Side-chain recognition between a minibinder and a Paenibacillaceae N-acetyltransferase

The site on this N-acetyltransferase from Paenibacillaceae posed a problem of mixed chemistry. Its strands presented aromatic and aliphatic side chains among polar ones, while the neighboring loops carried several aspartates and a nearby helix carried an arginine. A binder had to cover nonpolar surface while accommodating charges of both signs.

Target sequence: MILYKSDETPSLEEVIALYNKAGLRRPDDERRMNLMLKHANVKISAWHNGKLVGFLRAFTDYCFDCYLNDLAVDPEYQGRGIGKAMVAHLKEQLEKDTLVFLISAPESKPFYKKIGFSHFTDIEDTWRQMIE

Starting minibinder, 89 residues: SEEEEERAAISRFISLLKYMLAILAEMEESDDPEERRALRAEFDAAMRELERLIREAPEETRDAGRSMRFDAIAMLREVDPDSKYGDFR

Predicted starting complex, target first:
Amino acid sequence: MILYKSDETPSLEEVIALYNKAGLRRPDDERRMNLMLKHANVKISAWHNGKLVGFLRAFTDYCFDCYLNDLAVDPEYQGRGIGKAMVAHLKEQLEKDTLVFLISAPESKPFYKKIGFSHFTDIEDTWRQMIE
Amino acid sequence: SEEEEERAAISRFISLLKYMLAILAEMEESDDPEERRALRAEFDAAMRELERLIREAPEETRDAGRSMRFDAIAMLREVDPDSKYGDFR
């Protein structure tokens, strides 16, 4: 059973391990990563038997806009709806008419299209969804 | 309040990123070298405004602004790879 949390931050080590497994691009600056984790105002984590298996990090004004910066799922846990569930938890925190947007890695385009995002601009990597 | 200032800073970073991405979309669609140069100048001006906003923002929000700046630069390099004026510092 996957447990979702939004009120706490995983350890930096747990996040780095997850990002490395998921192939998420990473600044070569652990100090900056620690500050981003500390100061990100939306953090959603997914847990299986005490192991971090998913993490979503975003920045929002809680009124008009939300930038989804990171979405990572452990490859061994992909295909179980964990990414979709973390996005659903994000949407639950946001007001109606909030624009959620992101810049995806090329391999993530099918995922965002499948869960209802549309292109934000004509640039293929940009995605958006208005919260209903 | 401190929370209001943080939210306002995040909103302004996001607005500038959206504007810069829109400029890049126009650049990618343009075949006119003069138009592309003008759009690049608009992008650069928006980037410098983002850099100014980051410096003036609450400390807690600055890494968000830097992350968005990094993403905008990465996208610029994909859209305008032949530019001799490439890297922001």

All structures and outcomes described here were computed by a structure prediction model, and none was tested experimentally.

The starting binder met the target with two helices. Helix 1 ran from the target's D61 and Y62, across Y67 and F101, to I123, and helix 3 ran from the target's H39, past F59 and Y67, to I103 and D125. Each variant was made from, and compared with, the best design up to that point, called the parent sequence.

1. F70→W + E78→K changed helix 3, where F70 grazed the target's R25 and E78 lay near the like charge of the target's D125. The modelled interface was essentially unchanged, and the parent sequence stayed. W70 found no steady partner, while K78 formed a salt bridge with D125. An ion pair at the rim may have gained little over hydration, although its effect was not tested alone.

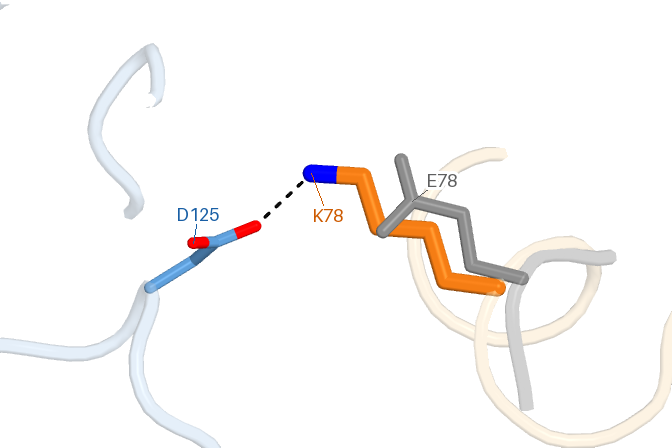
E78→K beside the target's D125, with the old side chain in gray, the new one in orange and the target in blue. In every panel, a dashed line is a polar contact in that particular model; a bond that most other predictions lack is treated as absent in the text.

2. D63→G removed a helix 3 side chain that only brushed the target's R32, L35 and M36. The modelled interface deteriorated, and the change was dropped. The binder could no longer be placed with confidence. Glycine may have loosened the helix, and a negative charge near R32 may have mattered more than the light contact suggested.

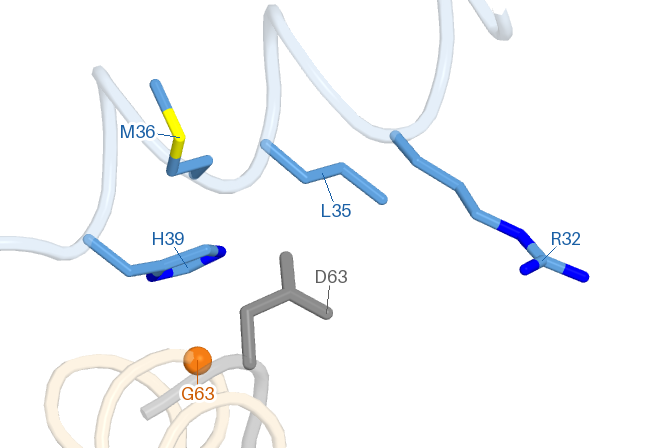
D63→G with the target's R32, L35, M36 and H39.

3. E28→M replaced a helix 1 glutamate at the fringe of the target's I123. The modelled interface held level, so the glutamate remained. M28 lay against the target's D122 and I123, but added nonpolar contact at this edge apparently counted for little.

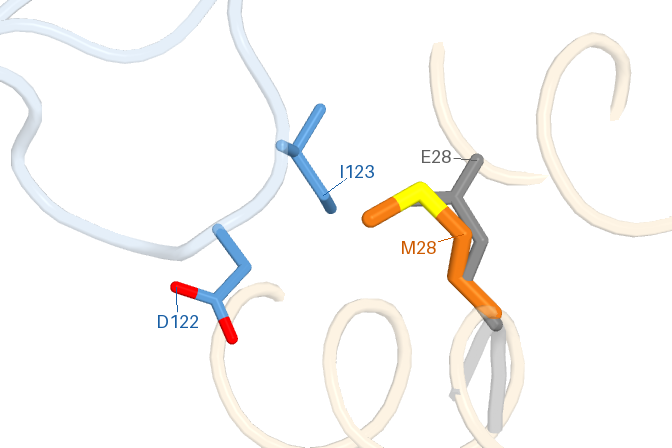
E28→M with the target's D122 and I123.

4. E60→K reversed the charge of a helix 3 residue resting on the target's H39. This made no appreciable difference to the modelled interface and was not kept. K60 also rested on H39, suggesting that the contact depended little on the sign of the charge.

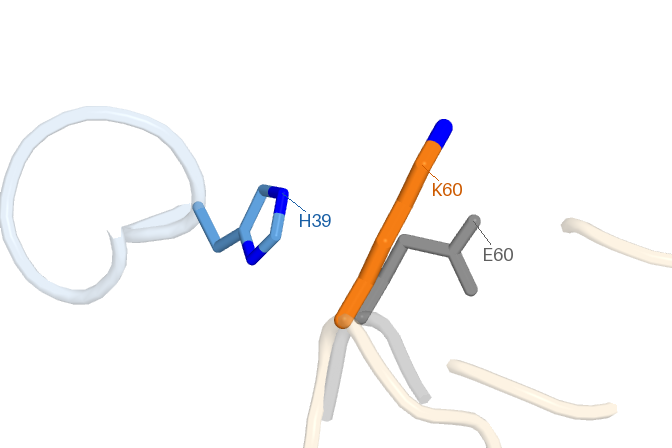
E60→K beside the target's H39.

5. M68→Q put an amide in place of the helix 3 methionine that lay against the target's Y67. The modelled interface deteriorated, and methionine was retained. No reliable bound arrangement emerged. Because the two side chains are similar in length, the likely cost was that of burying a polar group against an aromatic surface.

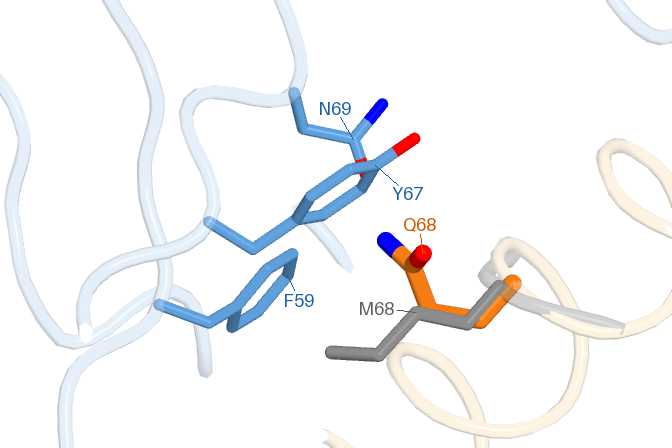
M68→Q laid onto the parent's pose, with the target's F59, Y67 and N69.

6. S11→A + L17→Q altered helix 1, where S11 hydrogen-bonded to the target's D61 and L17 contacted the target's Y67 and F101. With this pair the modelled interface deteriorated, and neither change was kept. The binder's position became uncertain. The loss of the hydroxyl, the arrival of an amide beside two aromatic rings, or both could have been responsible.

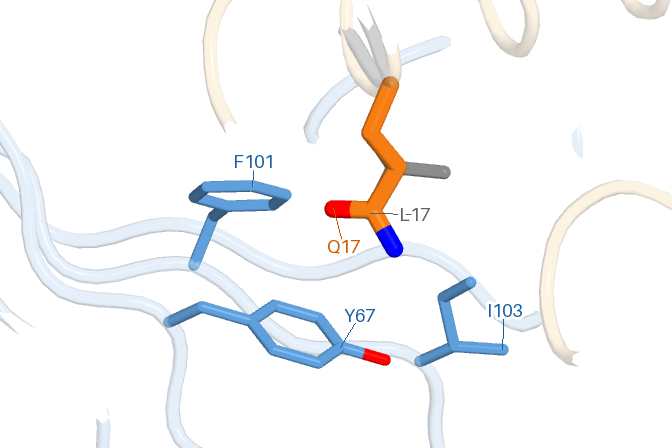
L17→Q superimposed on the parent's pose, with the target's Y67, F101 and I103.

7. E29→Y removed a helix 1 carboxylate that sat close to another on the target's D122. The modelled interface neither improved nor deteriorated, and the parent sequence stood. Y29 made no lasting contact with the target. Any repulsion between the two acids had probably been weak, as is common where water screens charges.

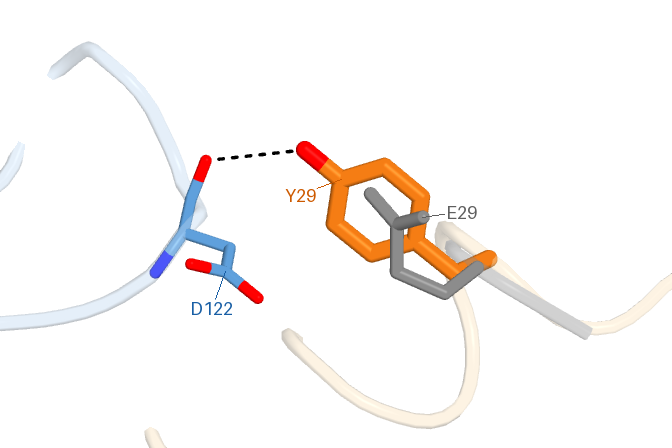
E29→Y near the target's D122.

8. R7→L + D63→E involved both contact helices. R7 had lain against the target's D61 and Y62, while D63 scarcely reached the target's R32, L35 and M36. The modelled interface improved, and this variant became the parent sequence. L7 kept the contact with Y62, and E63 formed a salt bridge with R32 while leaning on L35 and M36. The binder's I14, K18 and L21 also gained packing against the target's T60, D65 and F101, respectively. An extra methylene plausibly gave the acid the reach it needed, and leucine suited an aromatic neighbor, but the credit could not be divided.

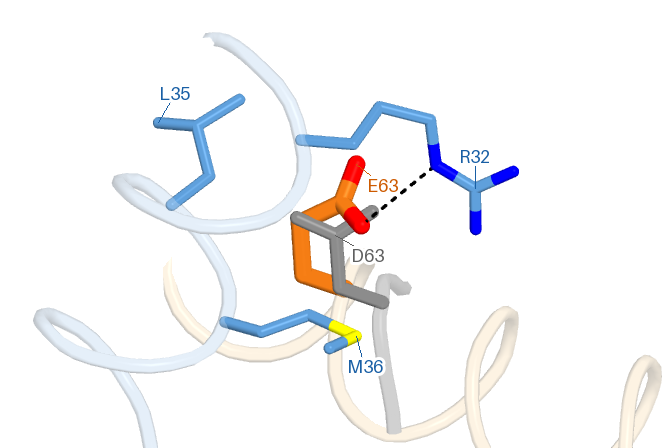
D63→E with the target's R32, L35 and M36.

9. A25→G + E28→N changed the far end of helix 1, where A25 sat against the target's T121 and I123, and E28 skimmed the target's D122 and I123. The modelled interface improved greatly, and both changes were carried forward. G25 made only faint contact with that loop, whereas N28 settled against I123. These contacts hardly explained so large a gain. Removing a methyl group and a negative charge may together have eased the fit against an acidic loop.

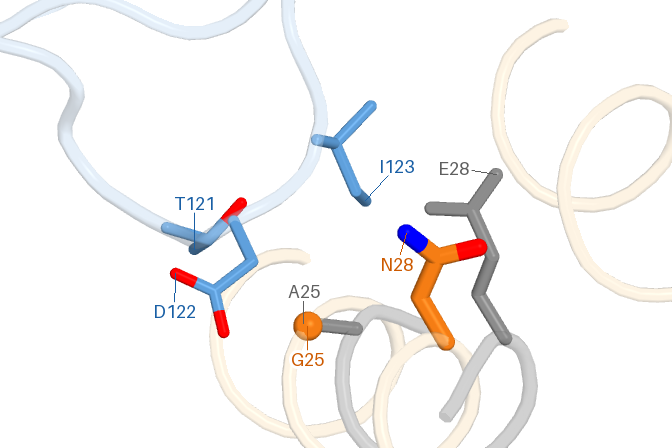
A25→G + E28→N with the target's T121, D122 and I123.

10. I14→K + M75→L exchanged two nonpolar residues. In helix 1, I14 was surrounded by the target's F59, T60, D65 and F101, and in helix 3, M75 touched the target's I103 and I123. The modelled interface deteriorated sharply, and the variant was set aside. Its docking could not be predicted confidently. Burying a lysine was chemically the likelier cause, even with D65 nearby, though this pair alone could not establish that.

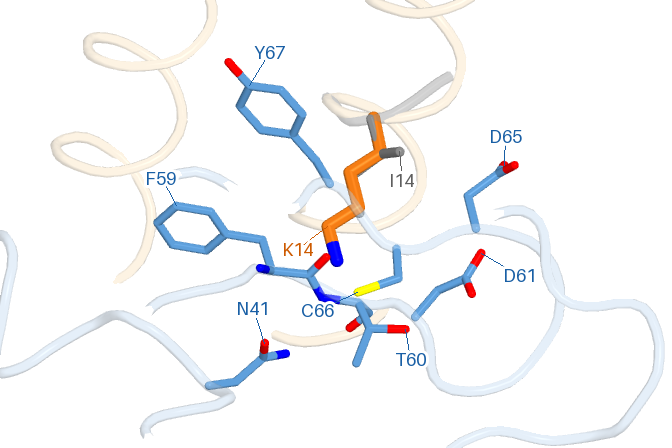
I14→K laid onto the parent's pose, with target residues including F59, T60, D61, D65 and Y67.

11. I14→L substituted an isomer for the same isoleucine, amid the target's F59, T60, D65 and F101. The modelled interface improved, and L14 entered the parent sequence. Leucine gave up F59, kept the other contacts and reached the target's D61 and Y67. Elsewhere, the binder's D71 gained packing against Y67, and its I10 lost contact with F59. With size and polarity conserved, the gain probably came from shape, perhaps helped by leucine's greater preference for helices.

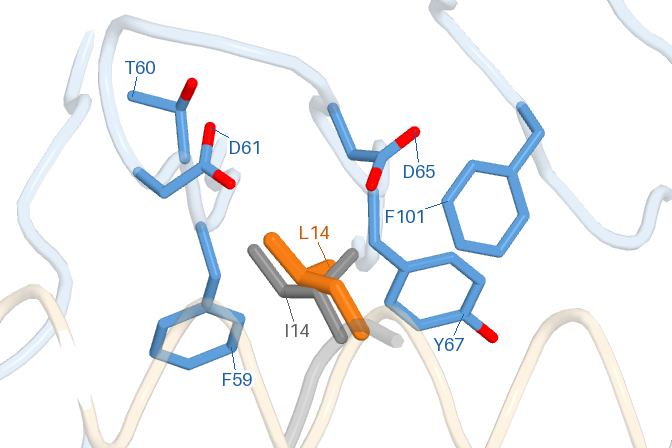
I14→L with the target's F59, T60, D61, D65, Y67 and F101.

12. L21→W enlarged a helix 1 residue seated on the target's F101, I103 and F120. The modelled interface deteriorated, so leucine stayed. W21 retained those partners and added the target's Y67, L102 and T126, and the binder's M75 also reached T126. More contact thus did not mean a better fit, possibly because the indole crowded a space already well filled.

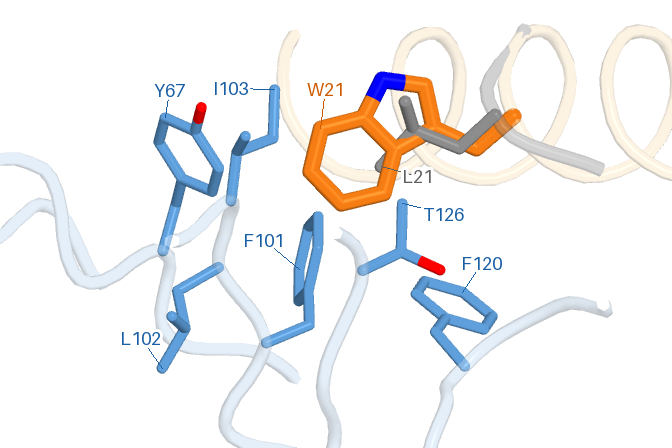
L21→W with the target's Y67, F101, L102, I103, F120 and T126.

13. L50→M changed a helix 2 residue with no persistent target contact. The modelled interface stayed much as it was, and the change was not adopted. M50 likewise made no steady contact, and a conservative exchange away from the site presumably left the binding face undisturbed.

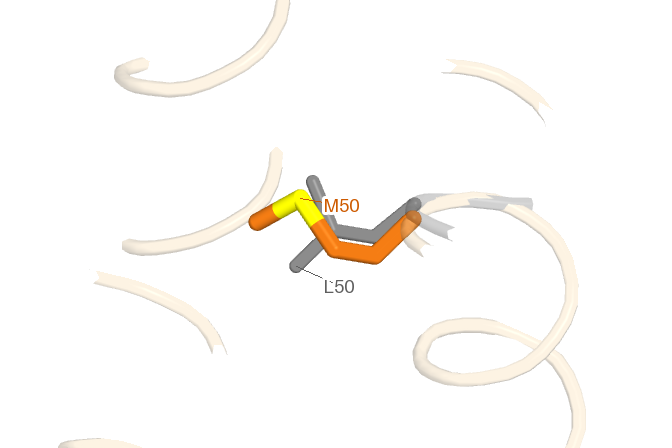
L50→M, with no target residue near enough to be drawn.

14. L7→F + L24→F introduced aromatic rings into helix 1, where L7 contacted the target's D61 and Y62 and L24 just reached the target's I123. A large deterioration of the modelled interface followed, and both leucines were retained. F7 lay on Y62 and F24 on I123, and the binder's L21 gained contact with the target's T126. However, the binder's I10, S11 and M75 lost their packing against the target's T60, D61 and I123, respectively. One or both rings may have shifted the binder out of its seat.

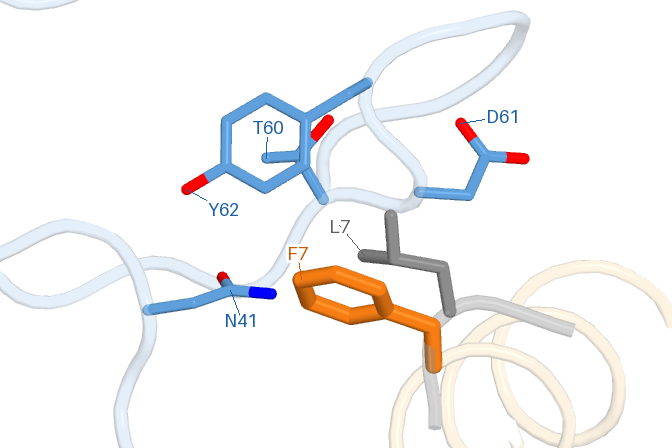
L7→F with the target's N41, T60, D61 and Y62.

15. R48→A trimmed a helix 2 arginine that had no regular partner on the target. The modelled interface was largely indifferent, and the parent sequence stood. A48 had no partner either, suggesting that this charge played little part in recognition.

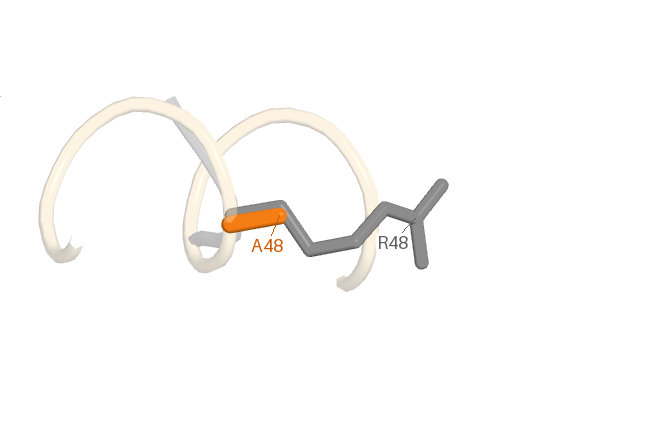
R48→A, with no target residue close enough to appear.

16. K18→V + S67→D replaced two polar residues. In helix 1, K18 formed a salt bridge with the target's D65 and lay along its F101 and F120, while in helix 3, S67 hydrogen-bonded to the target's N69. The modelled interface deteriorated markedly, and the pair was discarded. V18 kept the aromatic contacts but lost D65, and the binder's D67 traded the hydrogen bond for a salt bridge with the target's R57. The binder's L7 also lost contact with the target's D61. The new ion pair apparently could not make up for what was removed, though neither change was isolated.

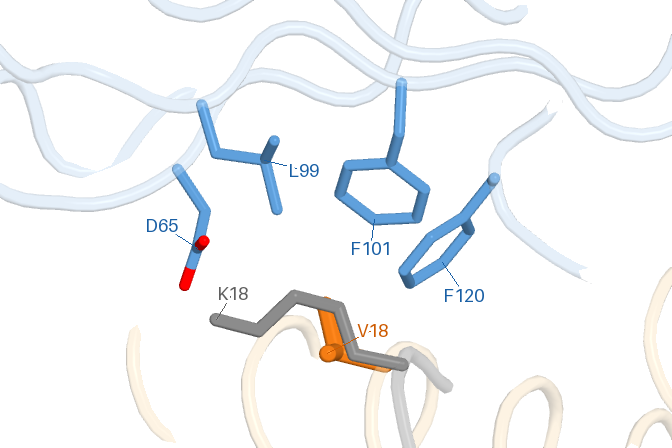
K18→V with the target's D65, L99, F101 and F120.

17. L17→E + K18→R changed neighbors in helix 1, the leucine touching the target's Y67 and F101 and the lysine touching the target's D65, F101 and F120. The modelled interface deteriorated severely, leaving the parent sequence in place. The prediction gave no dependable placement for the binder. A carboxylate against aromatic rings would be costly to dehydrate, which agreed with the result for the variant containing L17→Q, but the bulkier arginine could also have contributed.

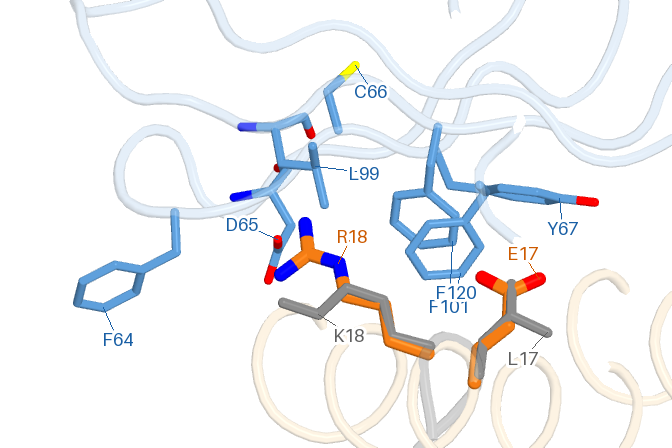
L17→E + K18→R overlaid on the parent's pose, with target residues including D65, Y67, F101 and F120.

18. M75→L, this time alone, replaced the helix 3 methionine lying against the target's I103 and I123. The modelled interface improved, and the change was kept. L75 had the same partners, so the contacts did not explain the gain, although a less flexible side chain may have been easier to order. The result also pointed to I14→K as the harmful change in variant 10, with the caveat that the parent sequence had since changed.

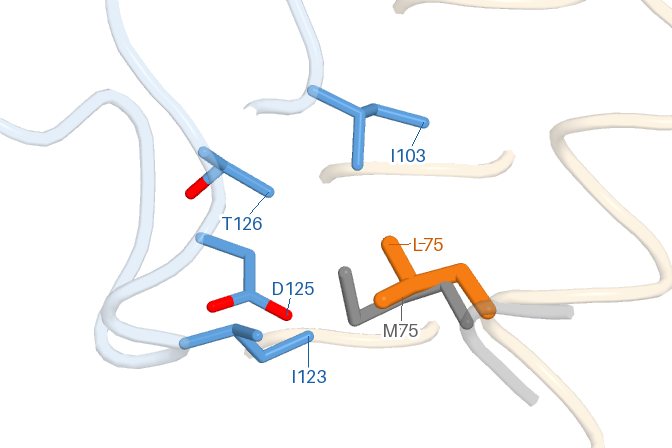
M75→L with the target's I103, I123, D125 and T126.

The best design overall was variant 18, which carried R7→L + I14→L + A25→G + E28→N + D63→E + M75→L. Its modelled interface was greatly improved over that of the starting design and was predicted with confidence.

Final sequence: SEEEEELAAISRFLSLLKYMLAILGEMNESDDPEERRALRAEFDAAMRELERLIREAPEETREAGRSMRFDAIALLREVDPDSKYGDFR

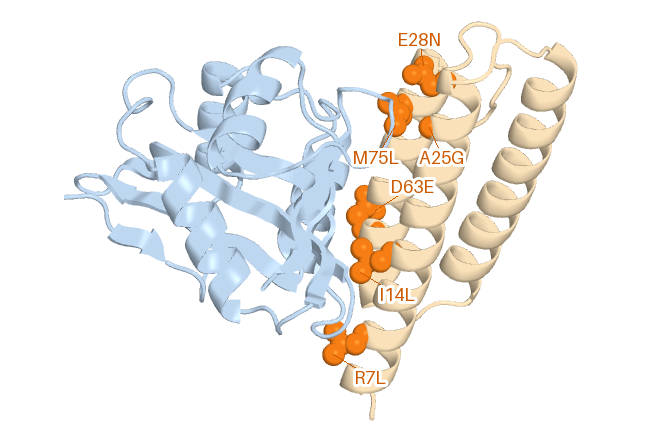
The whole final complex, with the target in pale blue, the binder in pale orange and the side chains that differ from the start as orange spheres.

For this target, the predictions favored a central set of medium-sized nonpolar side chains. The binder's L14, L17 and L21 covered the target's Y67, F101, I103 and F120, its M68 covered F59 and Y67, and its L75 covered I103 and I123. Leucine was preferred to isoleucine at 14, to tryptophan at 21 and to methionine at 75, each in a change made alone.

Around that center, the favored designs paired the binder's K18 and E63 with the target's D65 and R32, and hydrogen-bonded the binder's S11, S67 and D71 to the target's D61, N69 and Y67. They also placed leucine at 7 against the target's Y62, and glycine at 25 and asparagine at 28 beside its I123 loop. The evidence for these choices came mostly from paired changes, and D71 was never varied.

The predictions argued against polar or charged residues at binder positions 14, 17 and 68, glycine at 63, tryptophan at 21, phenylalanines at 7 and 24 together, and the joint replacement of K18 and S67. They gave little reward for relieving like charges at the rim or for altering helix 2. What they favored was a closely fitted nonpolar center, bordered by polar side chains that reached their partners.